# Mutations in a minibinder designed against a galectin

The target is a galectin from Unidentata, possibly a single domain of the protein.

Target sequence: MDPVLGSALIDPWTRFHAKPMNGLVATDFVLMHGDTVQVKGRISPDAKDFVVHLGRDRDNLILHFNARFDYQTDENTILNTIVCNSLQDSVWGKEQRITDFPFEQGAKVQLSFIFLSAEIKVKLAEGHEFTFPNRLGLKTISYIKVEGDFRIRALKFL

Starting binder sequence: MEKFFEVKIWLKNVRKITLSFEGFEIVVPVHPKNKDAEIVLKIIETKDRIKLKKKIGDKKVVEEED

Modelled complex:
């Protein structure tokens, strides 16, 4: 698309043509304790990371789930690590790191997030699961975002 | 070249959902028939435009353009 269309059409249509676009955001739904949300998709072949957010809204996340394939700092290279945290009124909590990393770049994955009263149970693959505490005390989840080097194929509310 | 992106969303006991996907926003209103429904979103890029095809439950495919 040429610039005239982009300028005259400041809508999703024009941005889709002009730039890479990220994932899926869902709002206005209500998950209760005992409900599950499942995410299916493909990790990009050259993925650096991808993120799944669950919460009440963008500023209040019961779970920030970040799968990091290649994360470098000045002193360290952090490879193949899952970093989870909470966000309450835009303030991050304490990180939880999981080094049991059943993801590979380019692979298809299925993630299940089971919402319980005291925790989120995260199922990554056969035999690979962990829990993350419900620090915010949420009784419902109404926000999910999937972004990063991950092409979503399905979102299931179970 | 034609680009093709498809996402399937399955609802169970979900009475309302707003989806933002690849720059399109889709609002599924509260409706008894939408509680247990399948939403299929298909983004098709053609030579001149991008189209969104969506299907909710057993209803016919709805096509959006701009």
């Amino acid at each position: 698309m040429d610039p005239v269309l982009g300028s005259a059409l400041i809508d999703p249509w024009t941005r889709f043509h002009a730039k890479p676009m990220n994932g899926l955001v869902a709002t206005d739904f209500v998950l209760m304790h005992g409900d599950t949300v499942q995410v299916k998709g493909r990790i990009s072949p050259d993925a650096k990371d991808f993120v799944v957010h669950l919460g009440r809204d963008r500023d209040n996340l019961i779970l920030h789930f970040n799968a990091r394939f290649d994360y470098q700092t000045d002193e360290n290279t952090i490879l193949n690590t899952i970093v989870c945290n909470s966000l309450q009124d835009s303030v991050w909590g304490k990180e939880q790191r999981i080094t049991d990393f059943p993801f590979e770049q380019g692979a298809k994955v299925q993630l299940s997030f089971i919402f319980l009263s005291a925790e989120i149970k995260v199922k990554l693959a056969e035999g690979h699961e962990f829990t993350f505490p419900n620090r915010l005390g949420l009784k419902t989840i109404s926000y999910i975002k999937v972004e990063g080097d991950f092409r979503i194929r399905a979102l299931k509310f179970l | 070249m034609e680009k093709f992106f498809e996402v399937k969303i399955w609802l169970k006991n979900v009475r309302k959902i707003t989806l933002s996907f690849e720059g399109f926003e889709i609002v599924v209103p509260v409706h008894p028939k939408n509680k247990d429904a399948e939403i299929v979103l298909k983004i098709i890029e053609t030579k001149d435009r991008i189209k969104l095809k969506k299907k909710i439950g057993d209803k016919k495919v709805v096509e959006e353009e701009d």

All structures and binding outcomes here are predictions from modelled interfaces, not measurements.

## Phenylalanine 5 to glutamate

The first variant changes binder phenylalanine 5 to glutamate, replacing a first-strand ring that rests against target Phe16 and Arg151. The modelled interaction gets weaker than in the starting design, which remains the incumbent, the best so far. Glu5 forms salt bridges with target Arg151 and Arg153 but loses Phe16, suggesting that exposed charge pairs do not compensate for the ring.

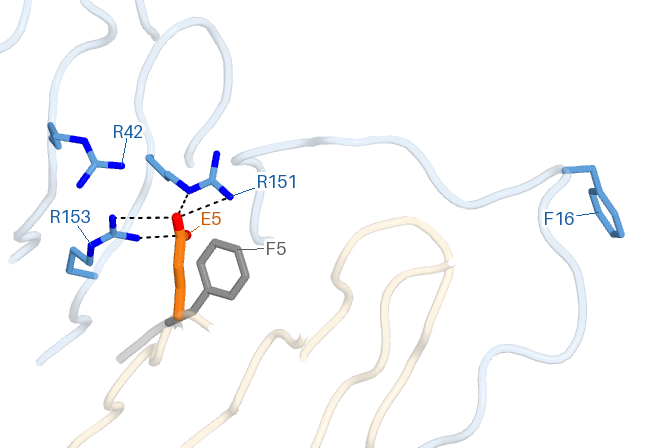
Phenylalanine 5 to glutamate near target Phe16, Arg151 and Arg153, with the old side chain gray, the new one orange and target residues blue. These views use one predicted model apiece and draw its polar contacts as dashes; the text goes by what most predictions agree on, which may be fewer bonds.

## Aspartate 48 to leucine

Binder aspartate 48 to leucine alters a loop residue with no lasting target contact. The mutation is predicted to impair binding. The binder repositions, but Leu48 also stays off the target, so contacts do not explain the loss.

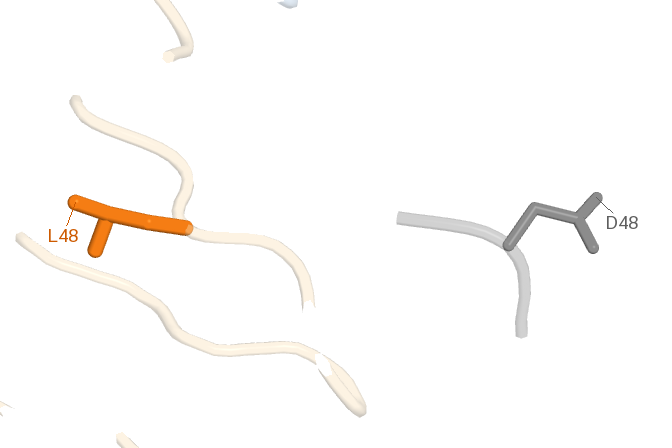
Aspartate 48 to leucine, with no target residue close enough to draw.

## Leucine 11 to tyrosine

Binder leucine 11 to tyrosine affects a first-strand residue lying against target Phe157. The predicted effect is negative. Tyr11 retains that contact, but binder Trp10 loses target Ala154, so the larger ring may unsettle the strand.

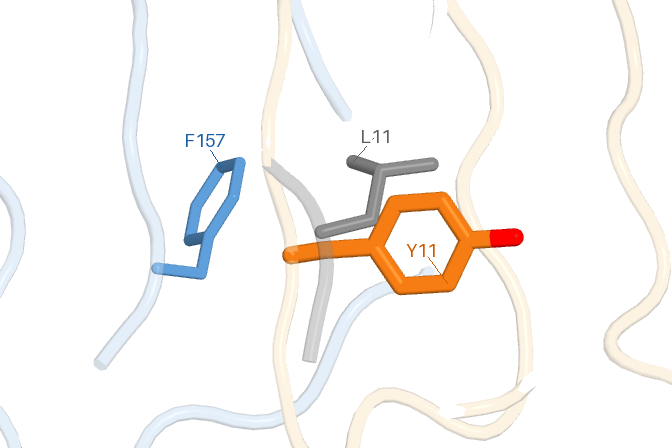
Leucine 11 to tyrosine beside target Phe157.

## Phenylalanine 21 to asparagine and aspartate 66 to serine

This variant pairs binder phenylalanine 21 to asparagine with aspartate 66 to serine. The second-strand phenylalanine covers target Gly23 and Leu24, and the terminal aspartate touches target Trp13. Together the mutations weaken the modelled interaction. Asn21 hydrogen-bonds to the Gly23 backbone but leaves Leu24, Ser66 leaves Trp13, and binder Ile43 reaches target Met21. Lost packing is a plausible cause, though neither mutation is isolated.

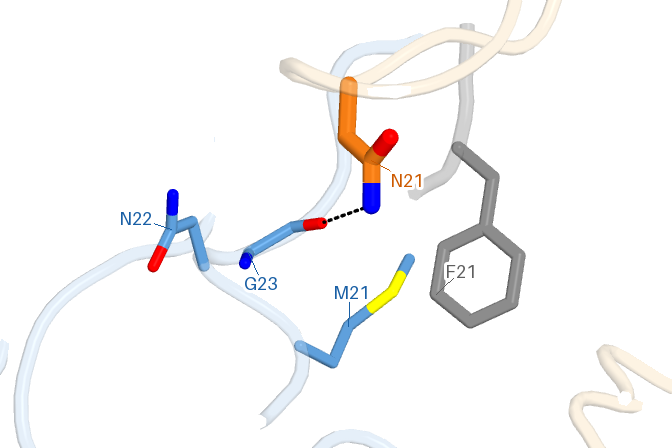
Phenylalanine 21 to asparagine near target Met21, Asn22 and Gly23.

## Isoleucine 50 to tryptophan

Binder isoleucine 50 to tryptophan enlarges a fifth-strand residue that touches target His17. Predicted binding is essentially unchanged, and the incumbent stays. Trp50 meets target Pro20 instead and binder Val7 gains target Ala154, apparently an even exchange.

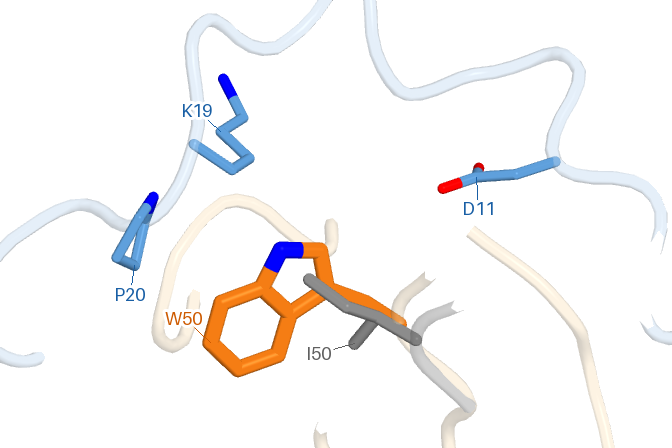
Isoleucine 50 to tryptophan near target Asp11, Lys19 and Pro20.

## Isoleucine 43 to threonine

Binder isoleucine 43 to threonine falls in the fourth strand, at a residue with no consistent target contact. The modelled interaction gets much weaker, and the variant cannot be placed reliably. The isoleucine may support the binder's fold, but contacts offer no explanation.

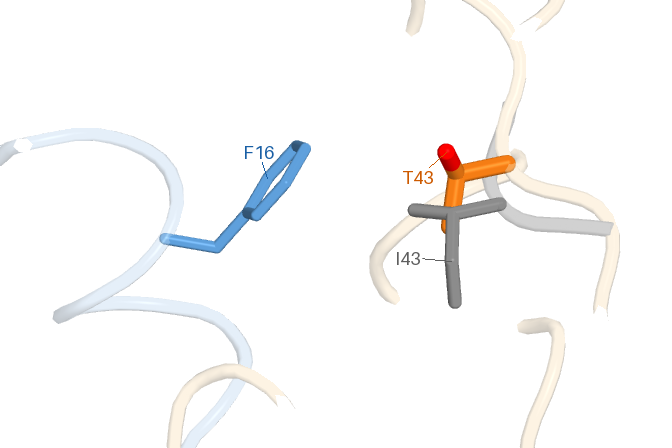
Isoleucine 43 to threonine near target Phe16, superposed on the incumbent's pose.

## Isoleucine 50 to threonine

Binder isoleucine 50 to threonine replaces the side chain touching target His17. This is predicted to impair binding, and the binding mode is uncertain. Since tryptophan is tolerated, the position may need nonpolar bulk more than a particular shape.

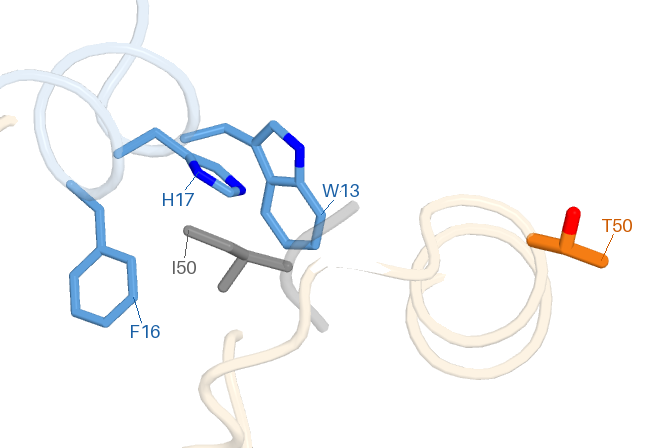
Isoleucine 50 to threonine near target Trp13, Phe16 and His17, superposed on the incumbent's pose.

## Leucine 11 to aspartate

Binder leucine 11 to aspartate changes the residue adjoining target Phe157. The predicted effect is strongly negative, with no dependable placement of the binder. A carboxylate probably suits this nonpolar surface even less than tyrosine does.

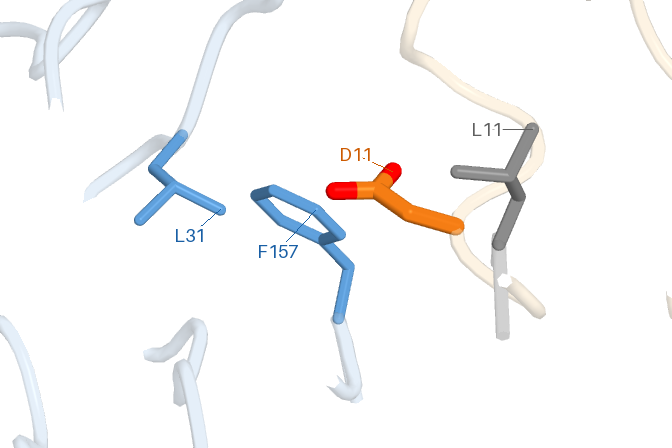
Leucine 11 to aspartate near target Leu31 and Phe157, superposed on the incumbent's pose.

## Valine 7 to leucine and tryptophan 10 to phenylalanine

Binder valine 7 to leucine accompanies tryptophan 10 to phenylalanine, both in the first strand. The valine touches target Ile152, while the tryptophan lies against target Ala154 and Lys156 and forms backbone hydrogen bonds with Leu155 and Phe157. The modelled interaction gets stronger, and this variant becomes the incumbent.

Leu7 reaches target Leu24, Ile152, Arg153 and Ala154. Phe10 gives up Ala154 but keeps Lys156 and the backbone bonds. Broader nonpolar packing with strand pairing intact may explain the gain, which cannot be assigned to either mutation alone.

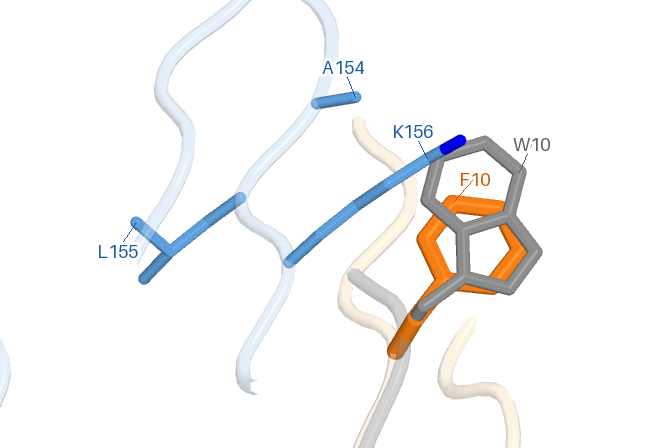
Tryptophan 10 to phenylalanine beside target Ala154, Leu155 and Lys156.

## Valine 61 to isoleucine

Binder valine 61 to isoleucine modifies a loop residue lacking persistent target contact. The predicted effect is neutral, so the mutation is not kept. Ile61 likewise makes no lasting contact, consistent with a conservative change outside the interface.

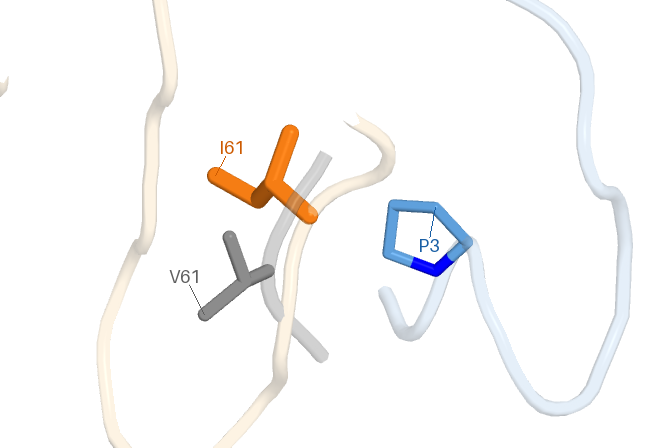
Valine 61 to isoleucine near target Pro3.

## Phenylalanine 5 to glutamate and leucine 52 to lysine

Here binder phenylalanine 5 to glutamate joins leucine 52 to lysine. The phenylalanine now only grazes target Arg151, and the fifth-strand leucine has no stable target contact. The pair is predicted to impair binding severely.

Glu5 again forms salt bridges with target Arg151 and Arg153, while Lys52 stays off the target. Binder Val14 gains target Phe29, and binder Ile50 loses target Phe16. The lysine might disturb the binder's own packing, but this variant cannot separate the two mutations.

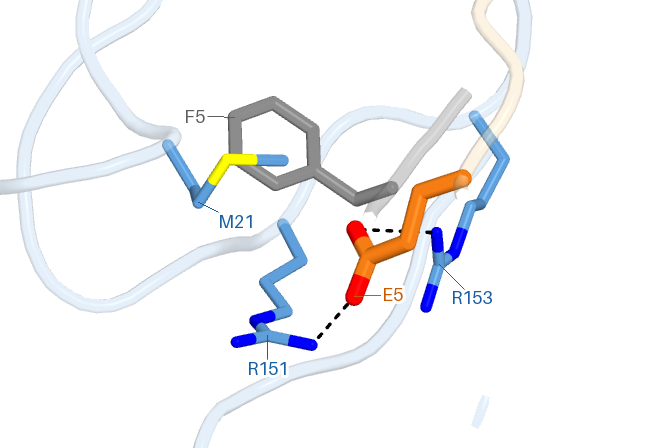
Phenylalanine 5 to glutamate near target Met21, Arg151 and Arg153.

## Isoleucine 9 to valine

Binder isoleucine 9 to valine shortens a first-strand side chain touching target Leu155 and Phe157. The modelled interaction holds about level, and the incumbent stands. Val9 retains only Leu155, suggesting that this position's contact with Phe157 is dispensable.

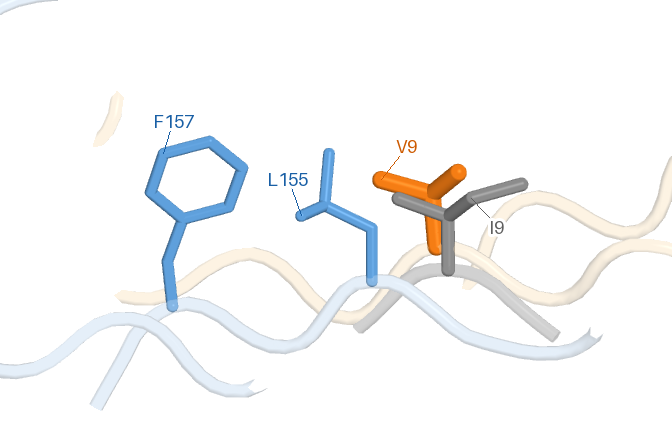
Isoleucine 9 to valine beside target Leu155 and Phe157.

## Lysine 12 to glutamate

Binder lysine 12 to glutamate reverses the charge of a loop residue resting against target Leu158. Predicted binding falls sharply, and the pose is unreliable. Leu158 ends the modelled chain, so repulsion from its terminal carboxylate is one possible cause.

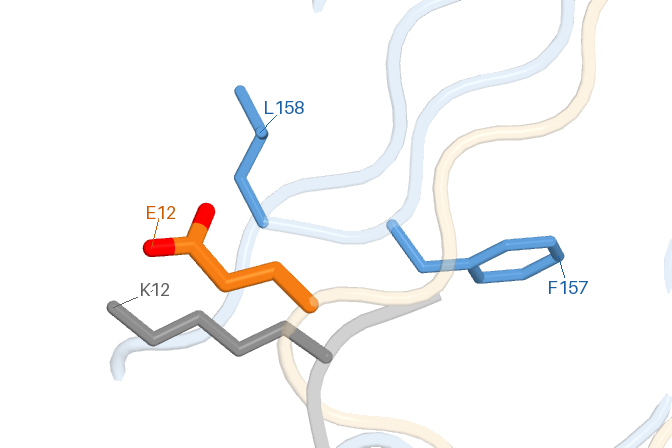
Lysine 12 to glutamate near target Phe157 and Leu158.

## Serine 20 to leucine and lysine 60 to histidine

This variant combines binder serine 20 to leucine with lysine 60 to histidine. The second-strand serine pairs with target Val25 through the backbone, while the loop lysine has no regular target contact. The modelled interaction gets weaker.

Leu20 keeps the pairing and adds packing against Val25, whereas His60 remains unengaged. Binder Lys12 gains a backbone bond to target Phe157, and binder Ile50 loses target Phe16. These mixed changes single out neither mutation.

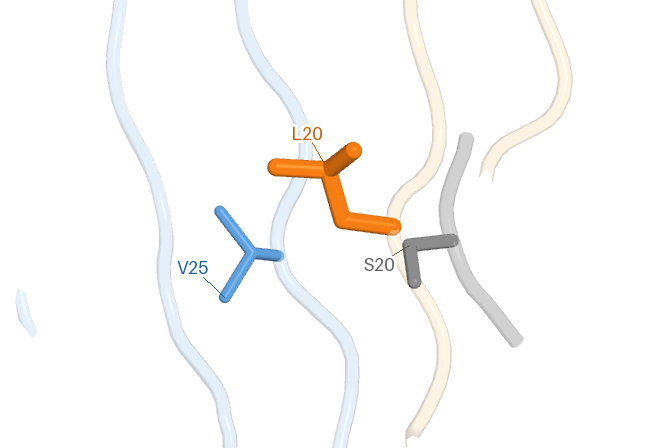
Serine 20 to leucine beside target Val25.

## Phenylalanine 5 to glutamate

Binder phenylalanine 5 to glutamate is now made alone in the incumbent, where the ring brushes target Arg151. The predicted effect is negative. Glu5 only skims target Arg151 and Arg153, and binder Leu19 loses target Leu24. The ring may help seat the strand, and the steeper loss in the double mutant suggests that Lys52 adds its own penalty.

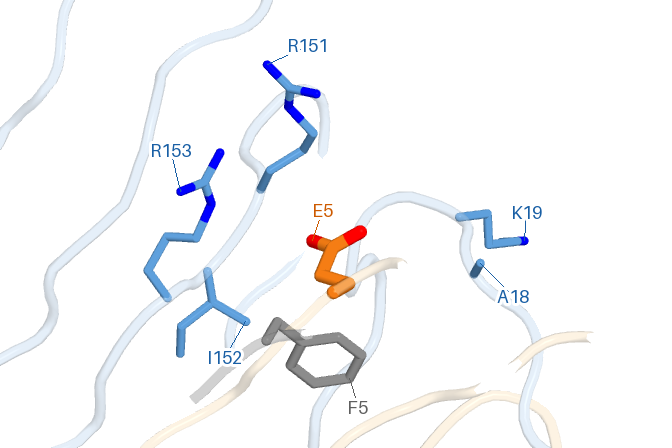
Phenylalanine 5 to glutamate near target Arg151, Ile152 and Arg153.

## Glutamate 64 to lysine

Binder glutamate 64 to lysine reverses a loop charge with no sustained target contact. The mutation is predicted to impair binding. Lys64 also stays clear, while binder Val14 gains target Phe29 and binder Leu19 loses target Leu24. The effect appears indirect, and its cause is unclear.

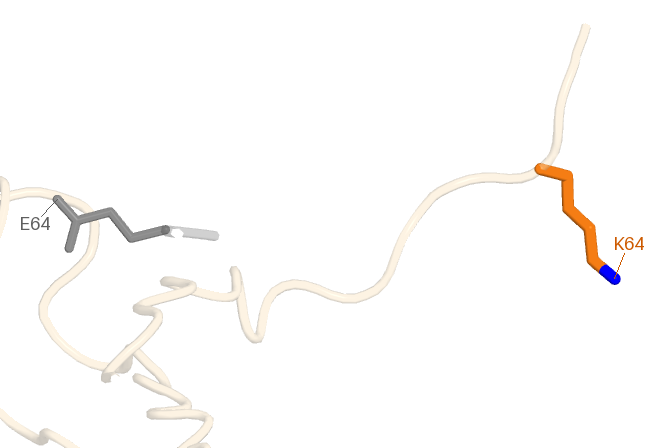
Glutamate 64 to lysine, with no target residue close enough to draw.

## Glutamate 22 to tyrosine

Binder glutamate 22 to tyrosine replaces a loop residue in marginal contact with target Phe16, Asn22 and Gly23. The predicted effect is positive, making this the new incumbent. Tyr22 settles against target Asn22, although binder Ile50 loses target Phe16. A neutral ring probably offers this target loop a better packing surface than a flexible carboxylate.

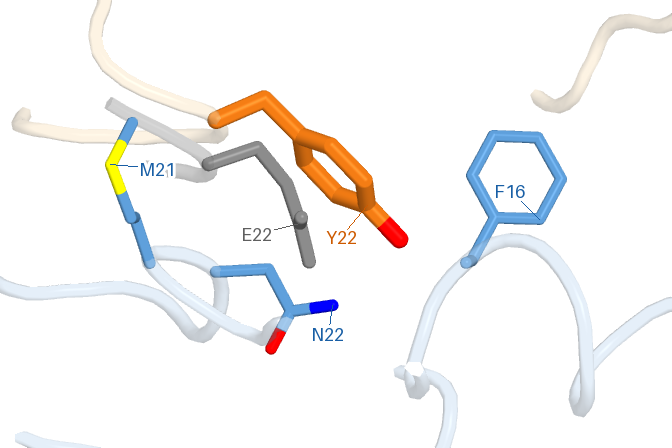
Glutamate 22 to tyrosine near target Phe16, Met21 and Asn22.

## Phenylalanine 21 to tryptophan

Binder phenylalanine 21 to tryptophan enlarges a ring that now touches target Gly23, Leu24 and Ile152. The mutation is predicted to improve binding and is carried forward. Of those partners Trp21 keeps only Leu24, so the contacts do not readily explain the gain. The broader ring may cover that leucine better, consistent with the loss in the asparagine-containing variant.

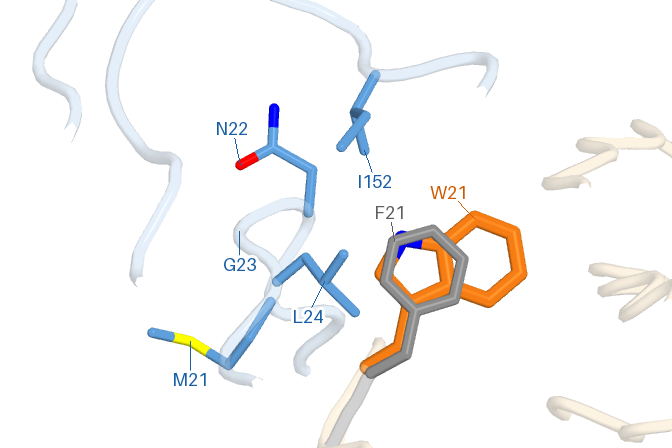
Phenylalanine 21 to tryptophan near target Gly23, Leu24 and Ile152.

## Leucine 19 to phenylalanine

Binder leucine 19 to phenylalanine alters a second-strand residue nestled against target Leu24 and Ala26. The modelled interaction gets weaker, and the incumbent is retained. Phe19 touches the same residues, so the contacts give no clear reason, although the rigid ring may fit less comfortably.

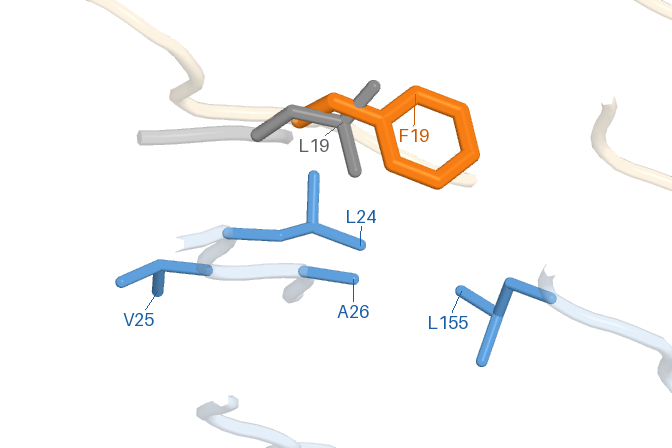
Leucine 19 to phenylalanine near target Leu24, Ala26 and Leu155.

## The best design

The best design carries valine 7 to leucine, tryptophan 10 to phenylalanine, glutamate 22 to tyrosine and phenylalanine 21 to tryptophan. Its interface is confidently modelled, and its predicted binding is far stronger than the starting design's.

Final binder sequence: MEKFFELKIFLKNVRKITLSWYGFEIVVPVHPKNKDAEIVLKIIETKDRIKLKKKIGDKKVVEEED

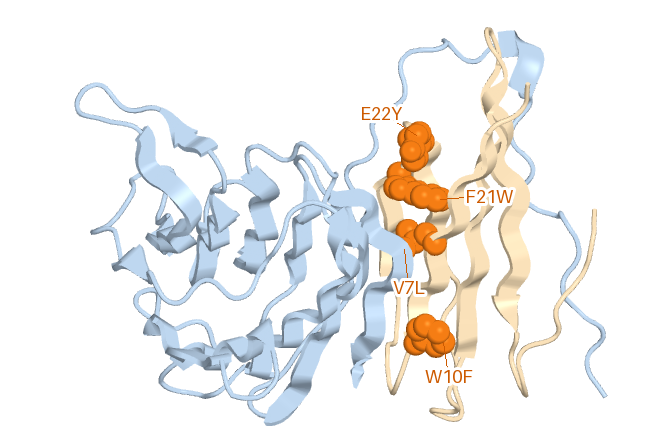
The final complex, with the target pale blue, the binder pale orange and side chains that differ from the start as orange spheres.

## What the predictions favor

The predictions favor a binder that pairs two strands with the target. Binder residues 8 and 10 form backbone hydrogen bonds with target Arg153, Leu155 and Phe157, while binder residues 16, 18 and 20 do so with target Phe29, Thr27 and Val25. Binder Thr18 also hydrogen-bonds to target Asp28.

Nonpolar side chains fill out this framework. On the binder, the predictions favor leucine at 7 together with phenylalanine at 10, isoleucine or valine at 9, and leucine at 11 and 19. With binder Val14 and Ile17, these cover the surface around target Leu24, Ala26, Ile152, Leu155 and Phe157. Aromatic rings are preferred at binder position 5 by target Arg151, at 21 over target Leu24, and at 22 against target Met21 and Asn22. Lysine is preferred to glutamate at binder position 12, beside target Leu158.

The predictions disfavor acidic residues at binder positions 5, 11 and 12, even when salt bridges form at 5, as well as the rings tried at 11 and 19 and threonine at 43 or 50. Positions off the interface also need care, since leucine at binder position 48 and lysine at 64 each weaken predicted binding.